Researcher: The target is mouse B box and SPRY domain-containing protein (Bspry).

Target sequence: SPLLTQLWAASVLGSLSGVEEVLIDERTVSPLLHLSEDRRTLTFIAKKSKVCSDEPERFDHWPNALAATAFQTGLHAWIVNVKHSCAYKVGVASDQLPRKGSGNDCRLGHNAFSWVFSRYDQEFCFSHNGYHEPLPLLRCPAQLGMLLDLQAGELVFYEPASGTVLHIHRASFPQVLFPVFAVADQLISIVRGPLAT

Starting nanobody: EVQLVESGGGVVQPGGSLRLSCAASGFTFSSYAMSWYRQAAGIERELIASIYSGGSTNYVDSVKGRFTISRDNSENTMYLQMNSLRAEDTGLYYCASRDIYEGWTTEYDFDYWGQGTLVTVSS

Folding the sequences together gives this model.
Amino acid sequence: SPLLTQLWAASVLGSLSGVEEVLIDERTVSPLLHLSEDRRTLTFIAKKSKVCSDEPERFDHWPNALAATAFQTGLHAWIVNVKHSCAYKVGVASDQLPRKGSGNDCRLGHNAFSWVFSRYDQEFCFSHNGYHEPLPLLRCPAQLGMLLDLQAGELVFYEPASGTVLHIHRASFPQVLFPVFAVADQLISIVRGPLAT
Amino acid sequence: EVQLVESGGGVVQPGGSLRLSCAASGFTFSSYAMSWYRQAAGIERELIASIYSGGSTNYVDSVKGRFTISRDNSENTMYLQMNSLRAEDTGLYYCASRDIYEGWTTEYDFDYWGQGTLVTVSS
């Protein structure tokens, strides 16, 4: 029933009173991206930065980055401001996601190690393991919330302003997951959580 | 083989307008996302506006409401209409094409750039 659906949504979203502090791991950031000093904003620069250090963890072809914090158990949530970009991917990736090369193994959504909500132009998809599920959104979201429940095996994408669930993916996730990001136009920013612990 | 040629730059007073053009050849223009970048002295190039083949546009906040990106696929030309110009808009303006289609097949080695056109806003 509509009332039960509304109560479920409020209960799930209300149990996430603490949006997590998620910061980007500079060592992973592609040379096509500039990372802000507060480690929350990725800006696409289109030309490889000559000042990027040579790190084993750094993506060297796709404009990807990982968060520093890994999730192994429990319930986690974070929000990304996506209003400035028409070309981005956000979601989670296994610690086994390869970093080097132009192949699909490093391309978010095209491999078994990454699960992403993506936008390109006016099209939205959820992608995993090379399967791309179109999402017929009526409006471009300004913010995307992600809710990861590792015990239930659920990854939820929602719009924070309305509480609208945009997509739910159910899977047996690997032991270690990182928030993952890609941007190929302008910028995206991780929204600061209310709890800093 | 691929060529992007900017034009329309010049000197203008604050509050004035300019229209930049980017003529493209050597690739299938209508299939590519197109962008304008600008570079002020001593600063890295910044992406200021993009237009996608499916019609999406975006702008950096500092130009939103003042600049309009557009394209004419029959003339293989992208434009930037710049209104209400400010001193901070001074710089070299570059057009760029991006090999982004099919949702995210980026080969940054195929990004093409023009040589730039100078815009000077001075009182």
């Amino acid at each position: 029933s509509p009332l039960l659906t509304q109560l479920w949504a409020a209960s799930v979203l209300g149990s996430l009173s603490g949006v997590e502090e998620v910061l980007i791991d500079e060592r992973t950031v592609s040379p096509l991206l500039h990372l802000s000093e507060d480690r929350r904003t990725l800006t696409f620069i289109a030309k490889k930065s000559k000042v990027c250090s040579d790190e084993p963890e750094r993506f060297d072809h796709w404009p990807n980055a990982l968060a520093a914090t890994a999730f192994q158990t429990g319930l986690h949530a974070w929000i990304v401001n996506v209003k400035h970009s028409c070309a981005y991917k956000v979601g989670v990736a296994s610690d086994q996601l390869p970093r080097k090369g132009s192949g699909n193994d490093c391309r978010l959504g095209h491999n078994a190690f990454s699960w992403v909500f993506s936008r390109y132009d006016q099209e939205f998809c959820f992608s995993h393991n090379g399967y791309h599920e179109p999402l017929p959104l009526l409006r471009c979201p300004a913010q995307l919330g992600m809710l990861l429940d590792l015990q239930a095996g659920e990854l939820v994408f929602y719009e924070p302003a309305s509480g609208t669930v945009l997509h739910i993916h159910r899977a047996s996730f690997p032991q270690v997951l990182f928030p993952v990001f890609a941007v190929a136009d302008q910028l995206i920013s991780i929204v600061r959580g209310p709890l800093a612990t | 083989e691929v060529q992007l040629v900017e034009s329309g730059g010049g000197v203008v007073q604050p509050g004035g307008s300019l229209r930049l053009s980017c003529a493209a050849s050597g690739f299938t223009f209508s299939s590519y996302a197109m962008s304008w970048y600008r570079q002020a002295a001593g600063i890295e190039r910044e992406l200021i506006a993009s237009i996608y083949s499916g019609g999406s546009t975006n702008y950096v906040d500092s130009v939103k409401g003042r600049f309009t990106i557009s394209r004419d696929n029959s003339e293989n030309t992208m434009y930037l209409q710049m209104n209400s110009l400010r001193a901070e808009d001074t710089g070299l303006y570059y057009c760029a094409s991006r090999d982004i289609y099919e949702g995210w097949t980026t080969e940054y080695d195929f990004d093409y750039w023009g040589q730039g056109t100078l815009v000077t806003v001075s009182s």

Modeller: All structures and binding effects discussed here are computed predictions, not experimental findings.

Researcher: The first step is Glu102Thr, in the binder's CDR3, where the glutamate only grazes target Arg107. What happens?

Modeller: The ranking is essentially unchanged, so the starting sequence remains the working design. The binder shifts and Thr102 meets target Pro63 and Ala184, while binder Leu47 leaves target Asp185 and Gln186. Gains and losses may cancel.

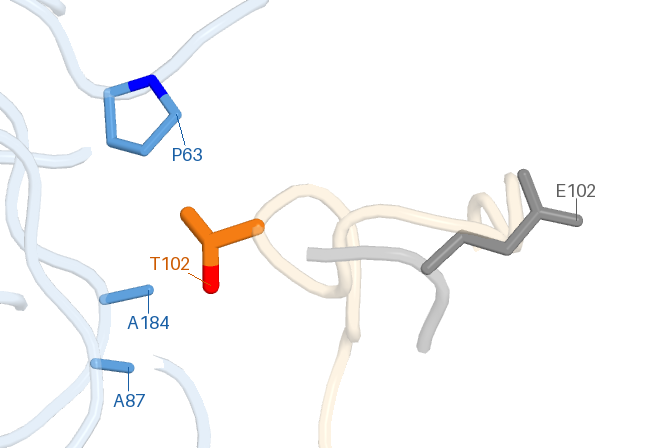
Glu102Thr near target Pro63, Ala87 and Ala184, with the old side chain gray, the new one orange and target residues blue. Throughout, dashed lines are the polar contacts of just the one model drawn; the discussion ignores those that don't recur across predictions.

Researcher: What about Arg98Tyr? This CDR3 arginine lies against target Phe44 and hydrogen-bonds to the backbone of target Ala184.

Modeller: Predicted affinity is much higher, and this becomes the working design. Tyr98 keeps the Phe44 contact without the hydrogen bond, and binder Asn58 gains a bond to the backbone of target His84. An aromatic ring probably suits the phenylalanine better than a flexible, charged chain does.

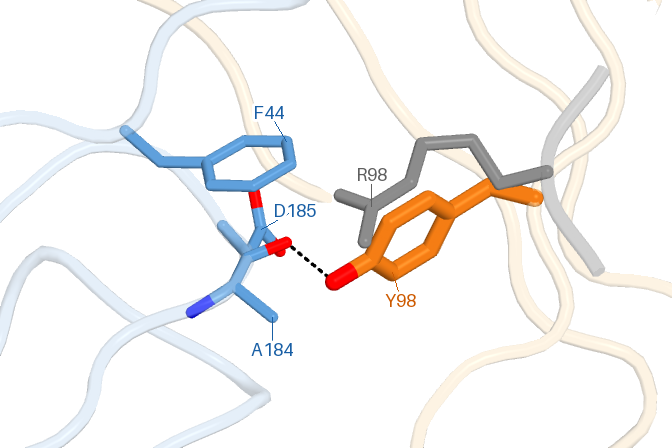
Arg98Tyr with target Phe44, Ala184 and Asp185.

Researcher: Next, Ser35Tyr comes with Tyr98Leu. Ser35, in CDR1, has no stable target contact, while Tyr98 rests on target Phe44.

Modeller: The pair ranks lower and is dropped. Leu98 still reaches Phe44, and Tyr35 brushes target Ala184. Leucine may be a poor replacement for the ring, though this step alone cannot separate the substitutions.

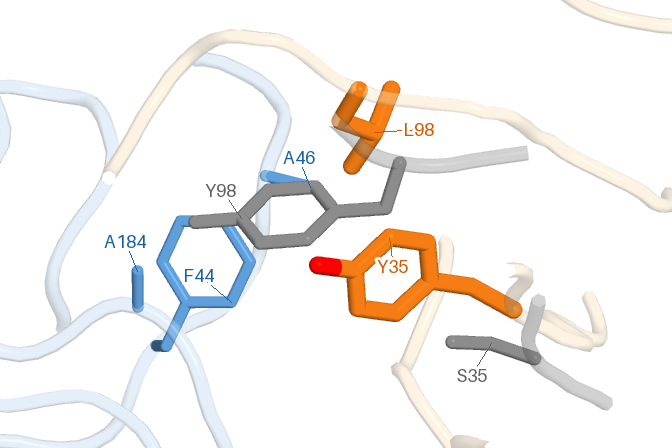
Tyr98Leu and Ser35Tyr with target Phe44, Ala46 and Ala184.

Researcher: Suppose Ser35Tyr comes with Tyr98Arg and Ile100Phe instead. Ile100, in CDR3, sits against target Ala184.

Modeller: That underperforms heavily in silico. Phe100 contacts target Trp62 and Pro63, Arg98 stays on target Phe44, and Tyr35 finds no steady partner. The added aromatic contact apparently cannot make up for losing Tyr98.

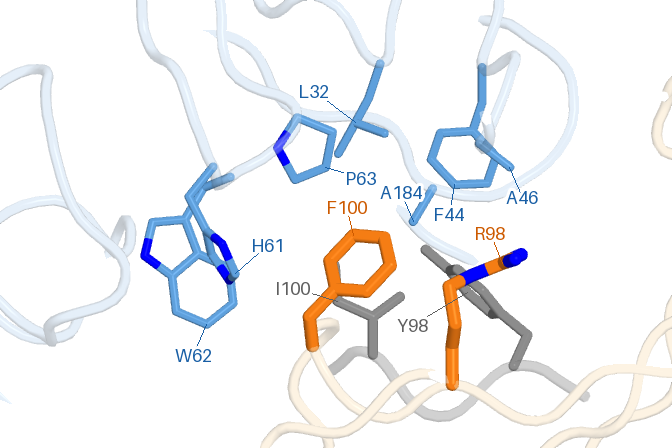
Ile100Phe and Tyr98Arg with target residues including Phe44, Trp62 and Pro63.

Researcher: And Ser35Tyr and Tyr98Arg with Ile100Met, again replacing the residues that touch target Phe44 and Ala184?

Modeller: It ranks far worse than the working design. Met100 lies against target Tyr120, Arg98 trades Phe44 for a hydrogen bond to the backbone of target Ala46, and Tyr35 stays unengaged. Losing the ring at 98 is again a plausible cause.

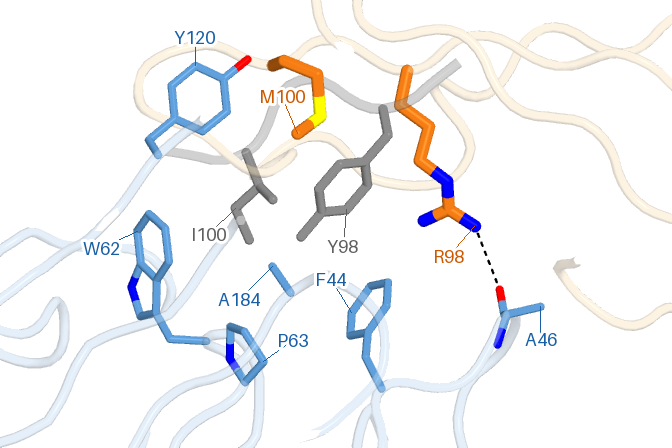
Ile100Met and Tyr98Arg with target residues including Phe44, Ala46 and Tyr120.

Researcher: Now Ser35Tyr and Tyr98Arg are joined by Glu102Lys. In the working design, Glu102 leans on target Tyr120.

Modeller: Predicted affinity is much lower. Lys102 only skims Tyr120, Tyr35 grazes target Asp185, and Arg98 contacts target Phe44. Extra positive charge may be unwelcome on a target face bearing Lys89 and Arg107, but lysine's share is not isolated.

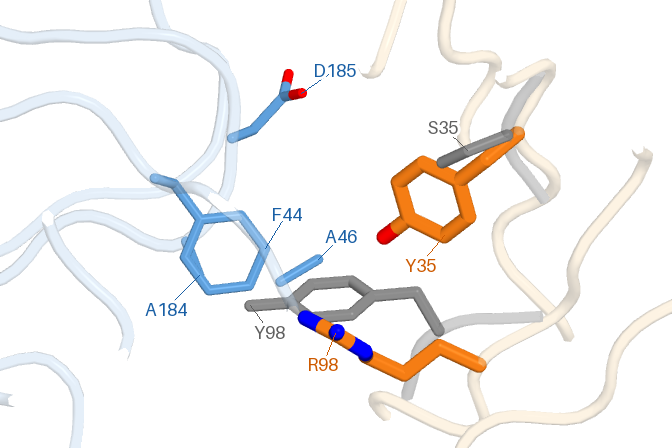
Tyr98Arg and Ser35Tyr with target Phe44, Ala46, Ala184 and Asp185.

Researcher: What does Ser35Tyr do alone, given that the serine has no lasting contact with the target?

Modeller: It ranks higher and joins the working design. Tyr35 has no lasting contact either, so the contacts do not explain the gain. The result does suggest that the earlier combinations suffered from their other substitutions, including Tyr98Leu.

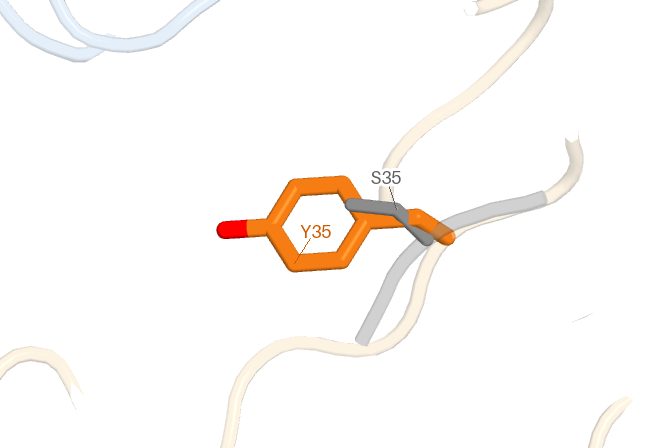
Ser35Tyr, with no target residue close enough to draw.

Researcher: From there, take Tyr98Arg with Asp99Ser. Tyr98 now touches target Phe44 only lightly, and its CDR3 neighbour Asp99 has no steady target partner.

Modeller: This version underperforms in silico. Arg98 hydrogen-bonds to the backbone of target Ala46, Ser99 remains unengaged, and binder Leu47 loses its backbone bond to target Gln186. The new bond seemingly does not repay what is lost.

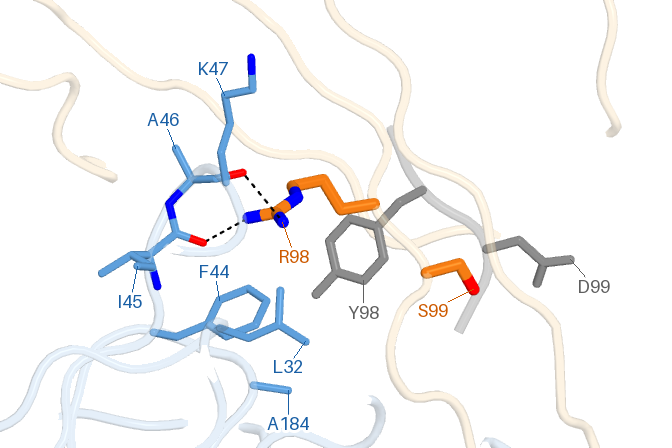
Tyr98Arg and Asp99Ser with target residues including Phe44 and Ala46.

Researcher: And if the same two residues change by Tyr98Arg and Asp99Gly?

Modeller: It probably ranks worse, and the working design stays. Arg98 contacts target Phe44 and Ala46 and bonds to the target backbone at Ile45 and Ala46, but the Leu47 bond again disappears. Gly99 makes no stable contact and might loosen the loop.

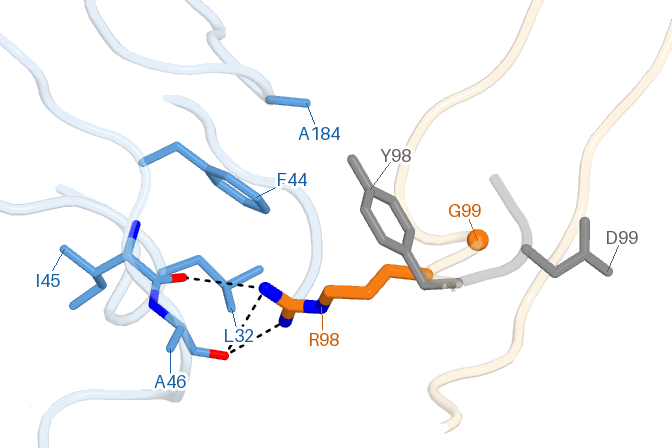
Tyr98Arg and Asp99Gly with target residues including Phe44, Ile45 and Ala46.

Researcher: The next step combines Tyr32Asn, Thr105Asp and Glu107Thr. Tyr32, in CDR1, has no steady target contact. In CDR3, Thr105 rests on target Trp62 and Glu107 on target His61.

Modeller: Predicted affinity is higher, and all three are carried forward. Asp105 forms salt bridges with target Lys89 and Arg107, binder Thr107 takes over the Trp62 contact, and Asn32 stays uninvolved. Placing an acid at that basic patch is the likeliest explanation, although no substitution is tested separately.

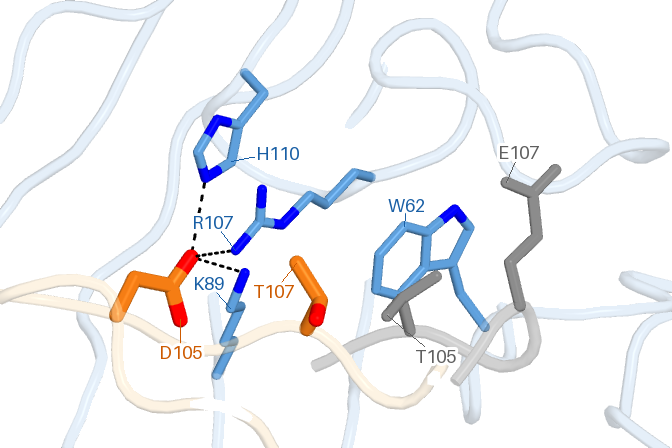
Thr105Asp and Glu107Thr with target Trp62, Lys89, Arg107 and His110.

Researcher: How about Ser31Arg, Tyr98Arg and Trp104His? Tyr98 now lies against target Phe44 and Ala46, while neither Ser31 in CDR1 nor Trp104 in CDR3 holds a target contact.

Modeller: The design ranks lower. In a shifted pose, His104 meets target Tyr120, Glu123 and Cys125, Arg98 meets target Phe44 and Ala184, and Arg31 has no partner. Binder Leu47 loses its contact with target Asp185, and binder Asn58 its hydrogen bond there, which may outweigh the additions.

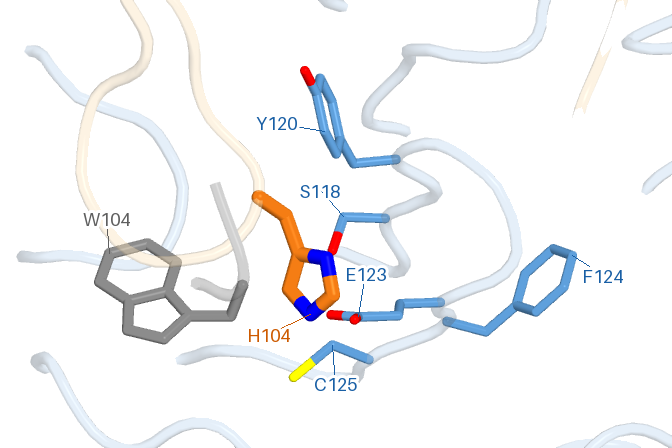
Trp104His with target residues including Tyr120, Glu123 and Cys125.

Researcher: What about Asp99Ile by itself? The aspartate just brushes target Tyr120 at this stage.

Modeller: Predicted affinity is lower. Ile99 has no stable contact, the binder shifts, and its Glu102 and Asp105 both lose salt bridges to target Arg107. Asp99 may help hold CDR3 in the shape that presents those acids.

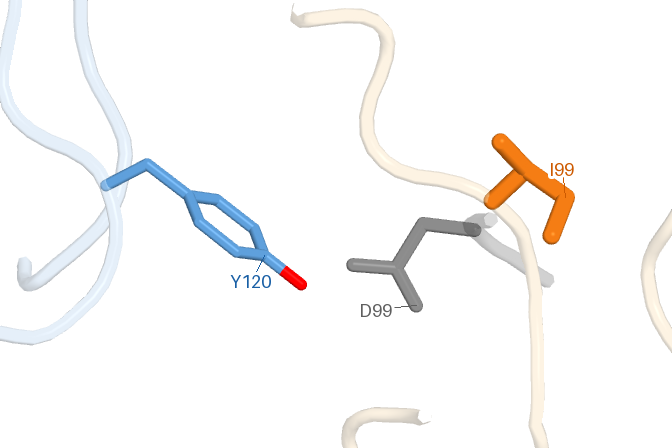
Asp99Ile with target Tyr120.

Researcher: Consider Tyr98Arg, Glu102Ser and Thr106Phe, all in CDR3. Tyr98 contacts target Phe44 and Ala46, Glu102 pairs with target Arg107, and Thr106 skims target Trp62.

Modeller: Together they underperform in silico. Phe106 settles among target Ala87, Tyr88, Lys89, Tyr120 and Ala184, and its backbone bonds to target Arg107. However, Ser102 loses the salt bridge and Arg98 retains only Phe44, losses that the broad new contact apparently cannot offset.

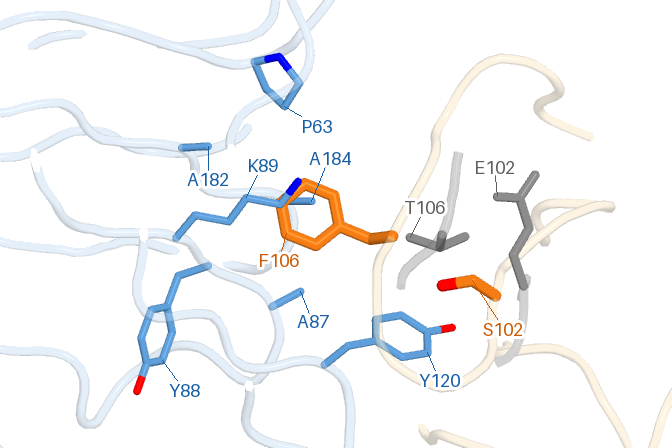
Thr106Phe and Glu102Ser with target residues including Ala87, Tyr88, Lys89 and Tyr120.

Researcher: And Tyr98Val alone, replacing the ring that lies on target Phe44 and Ala46?

Modeller: It ranks worse. Val98 has no steady target contact, probably because it is too short. A new salt bridge between binder Glu44 and target Lys47 does not appear to compensate.

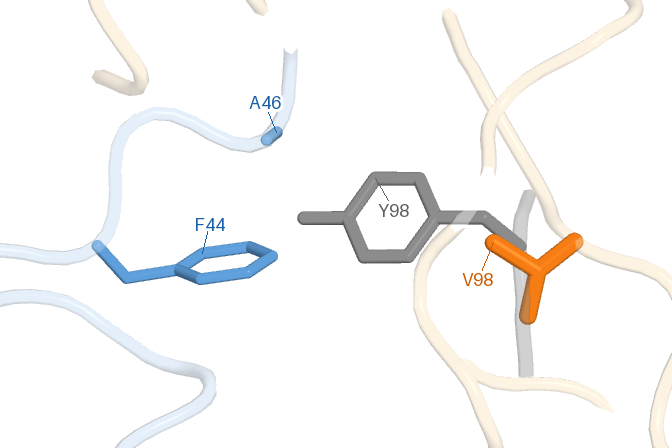
Tyr98Val with target Phe44 and Ala46.

Researcher: Which design comes out best overall?

Modeller: The one carrying Tyr32Asn, Ser35Tyr, Arg98Tyr, Thr105Asp and Glu107Thr, which ranks far higher than the start.

Its sequence: EVQLVESGGGVVQPGGSLRLSCAASGFTFSSNAMYWYRQAAGIERELIASIYSGGSTNYVDSVKGRFTISRDNSENTMYLQMNSLRAEDTGLYYCASYDIYEGWDTTYDFDYWGQGTLVTVSS

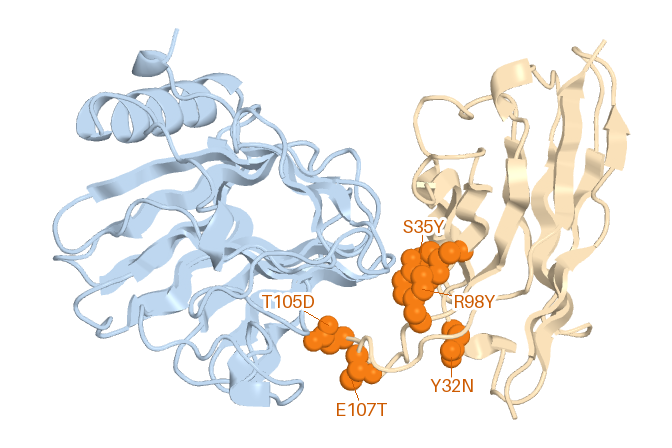
The final complex, with the target pale blue, the binder pale orange and the side chains that differ from the start as orange spheres.

Researcher: So what does this target want from a binder?

Modeller: The predictions favor tyrosine at binder position 98, against target Phe44 and Ala46. They also favor a CDR3 with acids at 102 and 105 facing target Arg107, with Asp105 also reaching target Lys89 and binder Thr107 beside target Trp62. The support for those three positions comes mainly from combined substitutions. Tyrosine at binder position 35 helps without a clear contact.

In the modelled complex, CDR2 supplies a polar network that no step alters: Ser50, Tyr52 and Asn58 hydrogen-bond to target Asp185, and Gly54 and Ser56 to target Asp121. From the framework, Tyr37 and Trp113 touch target Ala46, and Leu47 meets target Asp185 and Gln186.

The predictions argue against arginine, leucine or valine at binder position 98, and against isoleucine in place of Asp99, however little that aspartate touches. They also suggest caution about new hydrophobic contacts that come at the expense of Tyr98 or the salt bridges.